Engineer: The target is PTS lactose/cellobiose transporter subunit IIA from Bacillota: MEGIELIAFDIISNVGMAKSLAVEALRDVREGKYDEAEKKMNEASECLVKGHHAHTSLIQKEAAGEKVEFSLIIMHAEDQMMAAETIKSLIEEMIEMFKQLNDK

The starting minibinder is: DDDDDDDDDREAREKIQELDNLFQQYVRAIRAGGPDEEIDRLFAQMIWLLDRLFQRYARFSPELKRELQRLAAEMSEFLRRQ

The predicted pose of the binder on its target:
């Protein structure tokens, strides 16, 4: 059975990577590297899916009647997951705006 | 604009080494049946350091990205086996 430690680790590592990949993708767009940016944004989406799967494991434990204790580490992981989703969404919009400005 | 990337890589190498050292301590504490409080503290230190590393991930060299990913995978696999 997966413990809270593995769940927190999986969330933090995956959403951290997703956030970083999205920021790199925006830099790629600024440098005209659109194919690389798209690959990074796809990879960021895959990381977010993994982070959400780990988080869903926690919800499933509660639904199954397991007592899931509150912890600052889990609260932090959830904050980072929400931040990563927000940042990725904003970067998607910024990439589209940048493409429009550079469209020839 | 400047050589800030060199300072980031040097600091990142130190932090990755620190994370690896914490991970080895964590593994030993688990295997020794150490106090839960010590195990929890080591895990919290590992998690906070990992989080700070990922906040700088976008600036790491490809080599450092690979090193961090390999270490994170080892840590995840160990946790999964427990």
């Amino acid at each position: 059975m997966e413990g809270i430690e593995l769940i927190a680790f999986d969330i933090i590592s995956n959403v951290g990577m997703a956030k970083s990949l999205a920021v790199e993708a925006l830099r790629d767009v600024r440098e005209g590297k659109y194919d690389e940016a798209e690959k990074k944004m796809n990879e960021a989406s895959e990381c977010l899916v993994k982070g959400h799967h780990a988080h869903t494991s926690l919800i499933q434990k509660e639904a199954a009647g397991e007592k899931v204790e509150f912890s600052l580490i889990i609260m932090h992981a959830e904050d980072q997951m929400m931040a990563a989703e927000t940042i990725k969404s904003l970067i998607e919009e910024m990439i589209e705006m940048f493409k429009q400005l550079n469209d020839k | 604009d400047d050589d800030d990337d060199d300072d980031d890589d040097r600091e990142a190498r130190e932090k990755i080494q620190e994370l690896d050292n914490l991970f080895q301590q964590y593994v030993r504490a688990i295997r020794a049946g150490g106090p839960d409080e010590e195990i929890d503290r080591l895990f919290a230190q590992m998690i906070w350091l990992l989080d700070r590393l990922f906040q700088r991930y976008a600036r790491f060299s490809p080599e450092l990205k690979r090193e961090l990913q390999r270490l994170a995978a080892e840590m995840s696999e160990f946790l999964r086996r427990q």

How does it sit?

Analyst: Every structure and outcome here is computed, with nothing measured in an assay. The binder's second and third helices lie against a helical face of the target. Binder I47, L50, M75, S76 and L79 surround target F9, while binder F54 covers target S13, G16 and M17. Binder D51 hydrogen-bonds to target H76.

Engineer: Take binder replacements E38->V, W48->Y, F54->G and S76->K. Only F54 and S76 hold steady contacts, the latter with target F9 and D10. Any binding penalty?

Analyst: Yes, a large predicted penalty, with no reliable pose. Glycine removes a central ring and favors helices poorly, making it the likeliest cause.

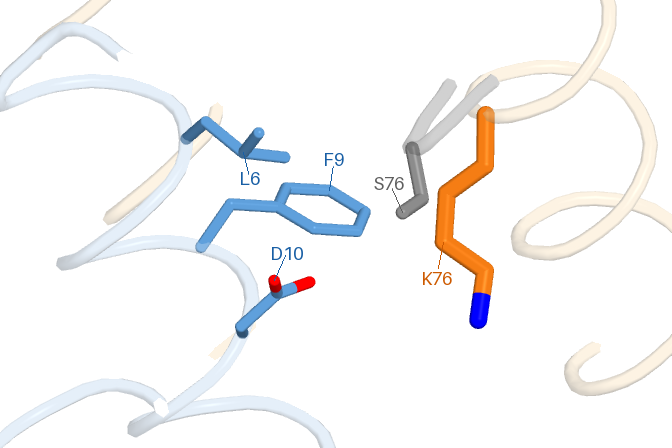
S76->K overlaid near target L6, F9 and D10, with the old side chain gray, the new orange and the target blue. These views use one predicted model apiece and draw its polar contacts as dashes; the discussion ignores those that don't recur across predictions.

Engineer: Is binding lost with D36->K, Y57->W and L71->A? Only Y57 touches the target, at M17 and S20.

Analyst: No, it's predicted to be gained, and this becomes the current lead. W57 packs against target M17 and L21 and makes a backbone hydrogen bond with S20. Its broader ring plausibly covers that greasy patch better, though the other replacements, both off the interface, may contribute.

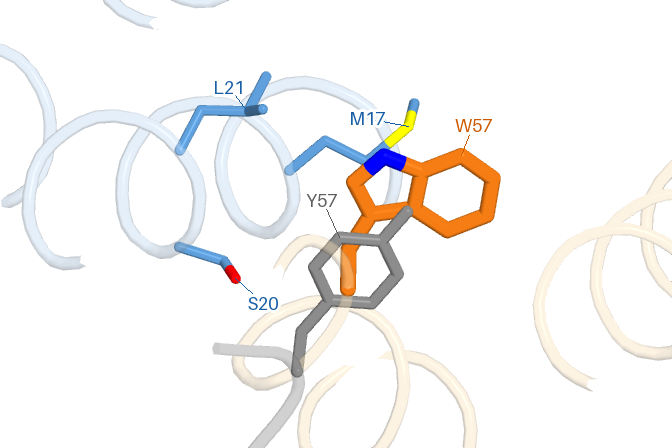
Y57->W beside target M17, S20 and L21.

Engineer: Is binding preserved, improved or reduced following Y26->R, L50->F, D51->M and A58->L? Y26 grazes target E5, L50 meets F9, D51 bonds to H76, and A58 nestles against S20, L21 and E24.

Analyst: Sharply reduced, in the prediction. R26 gains a salt bridge with target E5, but M51 cannot keep the H76 bond, and L58 moves toward V23 and R27. Binder W57 loses its S20 bond, suggesting crowding.

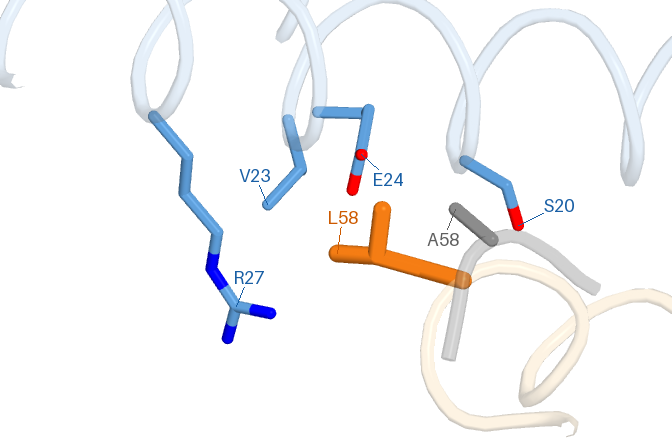
A58->L overlaid near target S20, V23, E24 and R27.

Engineer: With L50->I, Q55->M, R59->E and M75->Y, does the binder become less sticky? L50 and M75 touch target F9, Q55 has a backbone bond with S20, and R59 pairs with E24.

Analyst: Yes, much less sticky, as modelled. I50 and Y75 still reach target F9, but M55 has no lasting contact and W57 leaves L21. Reversing the charge at 59 forfeits its salt bridge, probably adding to the cost.

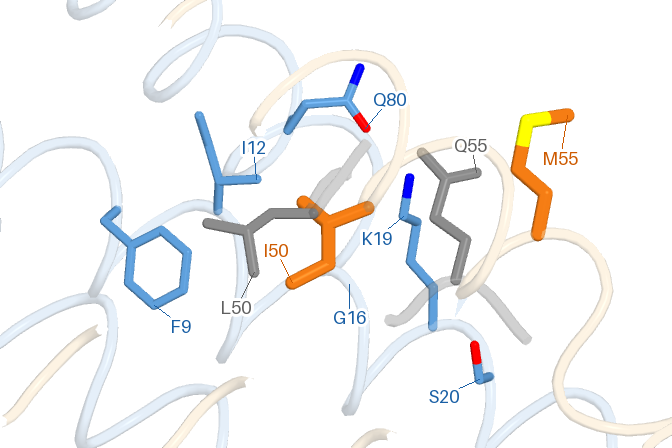
L50->I and Q55->M with target F9, I12, K19 and S20.

Engineer: Assess whether F43->I, L50->M, F54->I and A58->V damage binding. F43 rests on target E5 and I73; the others cover the stretch from F9 to E24.

Analyst: They do; predicted binding suffers badly, and no dependable pose emerges. Branched isoleucines may be poor substitutes for flat rings.

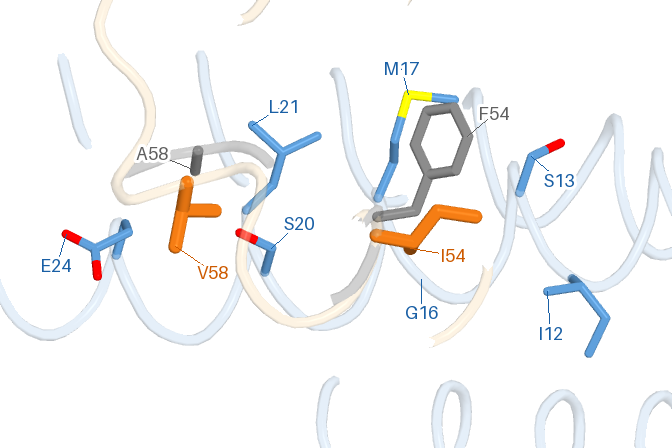
F54->I and A58->V overlaid near target G16, M17, S20 and L21.

Engineer: Any penalty from I47->W, A72->L and M75->G? I47 touches target I73, and the other two touch F9.

Analyst: Yes, a heavy computed penalty, leaving the pose uncertain. Adding bulk at 47 and 72 while removing a side chain at 75 could spoil the fit around target F9.

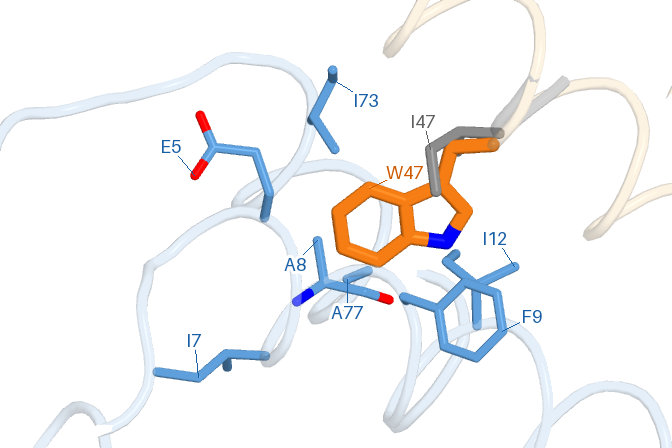
I47->W overlaid near target A8, F9, I12 and I73.

Engineer: Is binding lost with D2->S, A58->P and S76->K? D2 has no steady partner, A58 sits by target S20, and S76 touches F9.

Analyst: Yes, predicted binding declines. K76 forms a salt bridge with target D10, but P58 shifts toward V23 and R27, and binder F43 leaves I73. Proline may distort the helix enough to outweigh the new pairing.

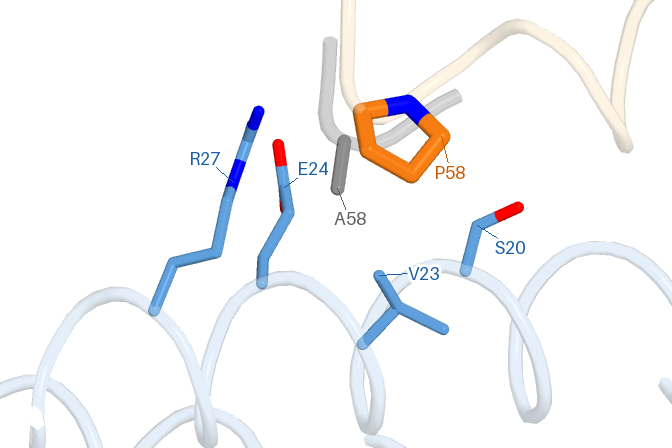
A58->P overlaid near target S20, V23, E24 and R27.

Engineer: How does binding fare following E38->V, D51->E, A72->Q and S76->K? E38 is off the interface, D51 meets target I12 and H76, and A72 and S76 touch F9.

Analyst: Predicted binding improves, and all four pass into the current lead. E51 both packs against and bonds to target H76. Q72 hydrogen-bonds to S13, while K76 reaches L6 and pairs with D10. Both still touch F9. Longer side chains seem to combine packing with polar bonds at their tips, though none can be credited alone.

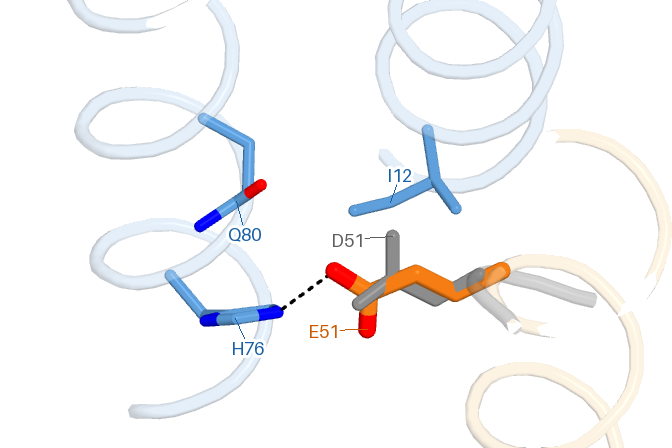
D51->E beside target I12, H76 and Q80.

Engineer: Do F43->L, E51->V and Q55->H make it less sticky? F43 contacts target E5 and I73, E51 holds H76, and Q55 skims K19 and S20.

Analyst: Yes, far less, by prediction. L43 adds contact with target F9 and H55 with K19, but V51 keeps only I12. Losing the H76 bond is a plausible cause.

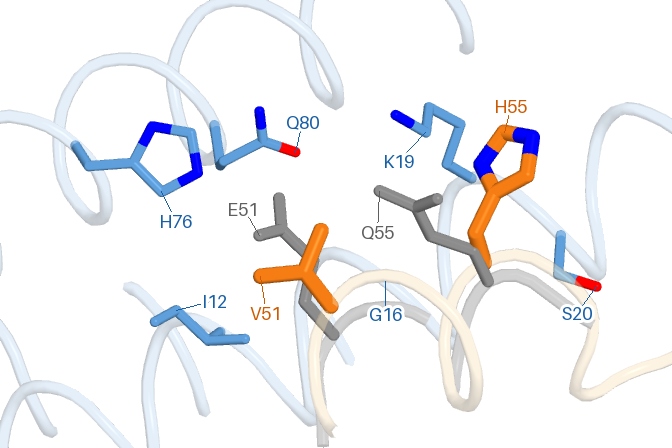
Q55->H and E51->V with target I12, K19, S20 and H76.

Engineer: Assess F43->V, F54->Q, W57->Y and K76->M. The old residues contact target I73, M17, L21 and D10, respectively.

Analyst: Expected binding suffers severely, without a credible pose. Less aromatic surface and no charge to pair with target D10 could both matter.

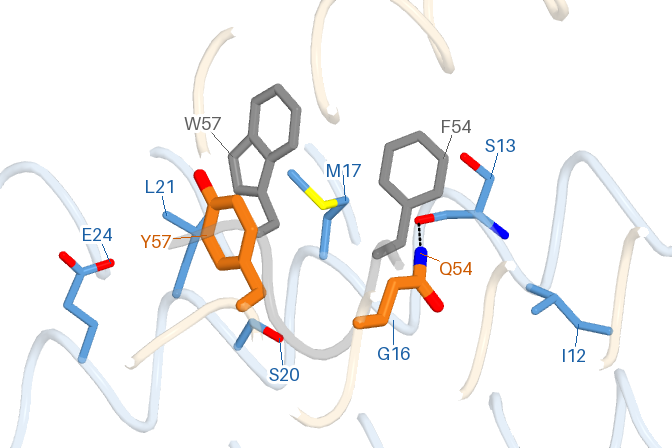
F54->Q and W57->Y near target G16, M17, S20 and L21.

Engineer: Any penalty from F43->Y, F54->L, R56->F and Q72->E? The phenylalanines cover target I73 and M17, R56 brushes S20, and Q72 bonds to S13.

Analyst: Yes, a steep predicted one, with no settled pose. Even conservative changes to the rings may disturb the fit, although acidic E72 is also suspect.

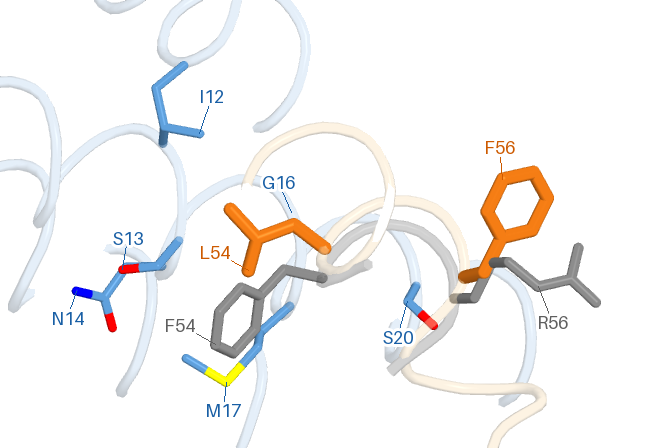
F54->L and R56->F overlaid near target S13, G16, M17 and S20.

Engineer: Is binding lost with F43->N, A58->W and R80->F? These positions touch target I73, S20 and L6, respectively.

Analyst: Yes, it's predicted to fall steeply, and the placement is unclear. Asparagine gives up hydrophobic surface, and tryptophan probably overfills alanine's space.

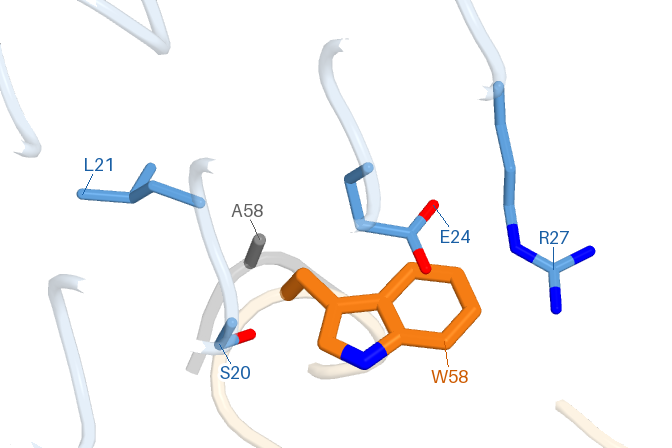
A58->W overlaid near target S20, L21, E24 and R27.

Engineer: Is binding preserved, improved or reduced following A44->K, E51->D and Q72->E? A44 grazes target I73, E51 bonds to H76, and Q72 to S13.

Analyst: Greatly reduced, as computed. Those hydrogen bonds survive and K44 packs against target I73. However, D51 no longer packs against H76, and E72 sits near D10, where repulsion may hurt.

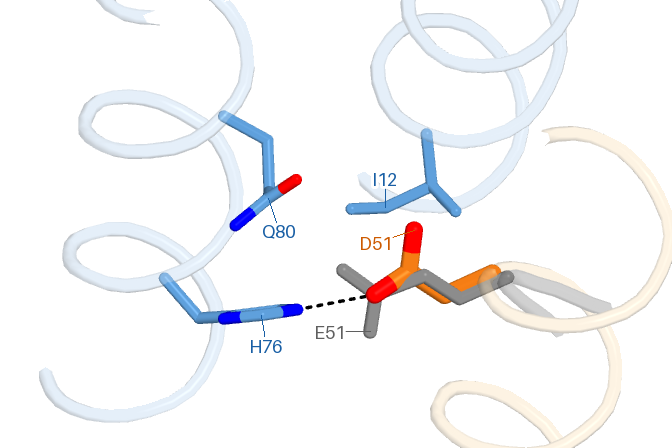
E51->D beside target I12, H76 and Q80.

Engineer: Is it less sticky with A58->I, M75->D and L79->F? A58 lies against target S20, M75 against F9, and L79 across E5, L6 and F9.

Analyst: Yes, much less in the model. The binder adopts a different pose, with I58 on target D79 and neither other new residue in steady contact. A charge beside target F9 probably disfavors the original arrangement.

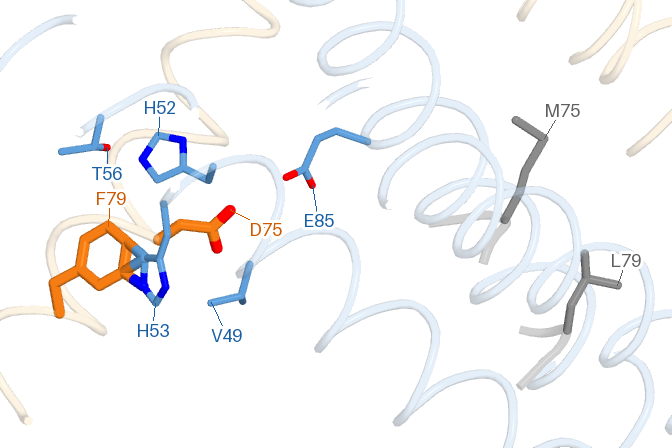
L79->F and M75->D overlaid near target V49, H52, H53 and T56.

Engineer: Assess whether E51->D, M75->L and R80->V damage binding. They contact target H76, F9 and L6, respectively.

Analyst: They do; predicted binding suffers greatly. Each keeps its partners, though binder K76 leaves target L6 and F54 loses a backbone bond with M17. The contacts don't explain so large a drop.

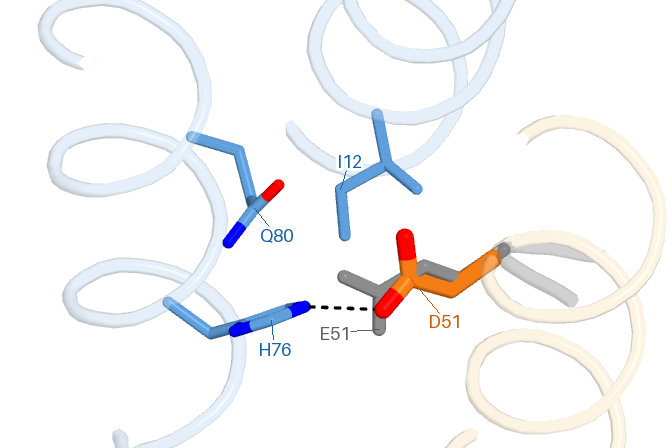
E51->D near target I12, H76 and Q80.

Engineer: Any penalty from Y26->Q, F43->E, E51->R and Q55->E? Y26 and Q55 only skim the target, F43 covers its I73, and E51 holds its H76.

Analyst: Yes, a large computed penalty, and no trustworthy pose. E43 could repel target E5, and arginine may suit H76 less than an acid does.

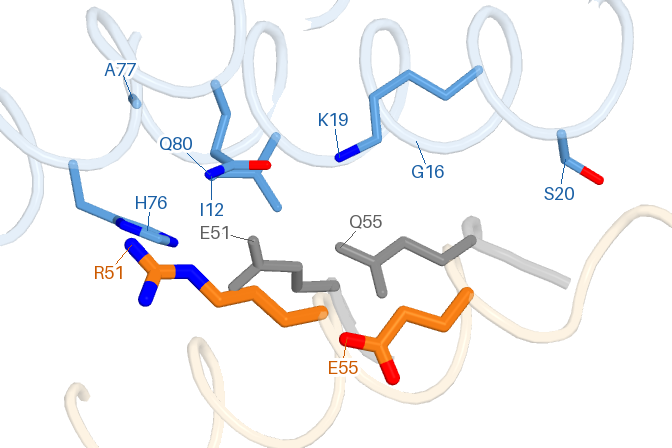
E51->R and Q55->E overlaid near target I12, K19, H76 and Q80.

Engineer: Is binding lost with Y26->W, Q55->E and L79->A? Y26 brushes target E5, Q55 brushes S20, and L79 spans E5, L6 and F9.

Analyst: Yes, predicted binding declines sharply and the pose shifts. W26 packs against target E5, but A79 retains only L6, and binder Q72 leaves F9. Alanine is probably too short here.

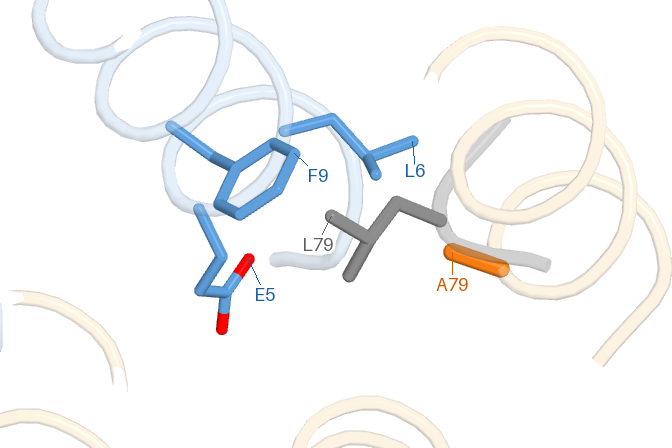
L79->A beside target E5, L6 and F9.

Engineer: What happens following Y26->V, F43->L, E51->L and A58->Q? The old residues lie by target E5, I73, H76 and S20, respectively.

Analyst: Binding is predicted to be much reduced, with no convincing pose. Leucine cannot make glutamate's hydrogen bond, and glutamine may crowd position 58.

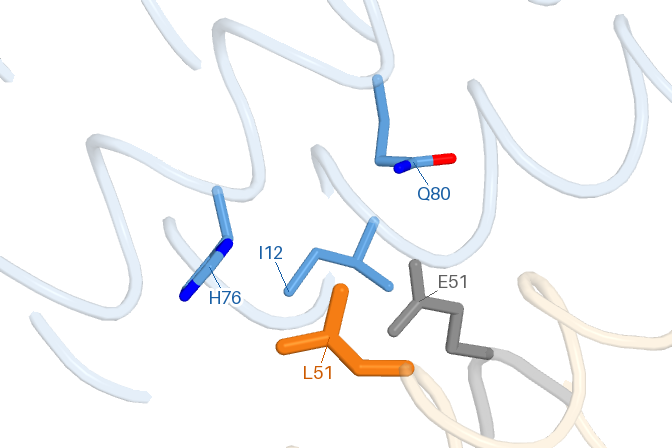
E51->L beside target I12, H76 and Q80.

Engineer: Which design is best overall?

Analyst: The current lead, carrying D36->K, E38->V, D51->E, Y57->W, L71->A, A72->Q and S76->K. Its interface is confidently modelled, and its predicted binding is far better than the start's.

Its sequence is: DDDDDDDDDREAREKIQELDNLFQQYVRAIRAGGPKEVIDRLFAQMIWLLERLFQRWARFSPELKRELQRAQAEMKEFLRRQ

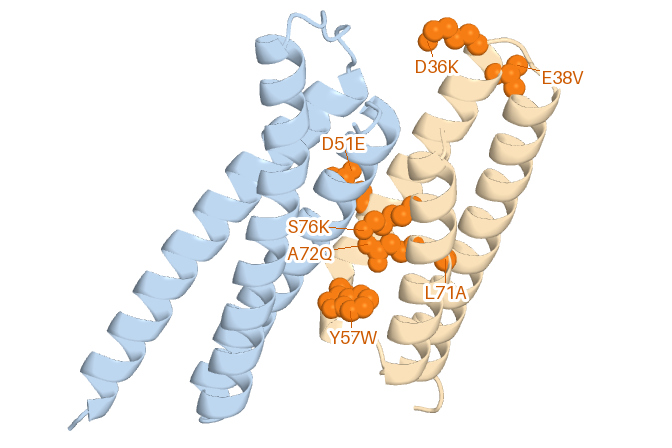
The whole final complex, target pale blue and binder pale orange, with side chains changed from the start as orange spheres.

Engineer: What does this target want from a binder?

Analyst: The predictions favor hydrophobic I47, L50, M75 and L79 around target F9, with aromatic F43 on target I73, F54 over G16 and M17, and W57 on M17 and L21. Position 58 seems to need alanine's small size. Long polar side chains complete the interface: binder E51 to target H76, Q72 to S13, and K76 to D10.

The predictions disfavor replacing either phenylalanine, putting bulk or proline at 58, shortening 79, losing the acid at 51, or placing acids near target E5, F9 and D10. Because replacements always come in groups, each single-position preference remains an inference.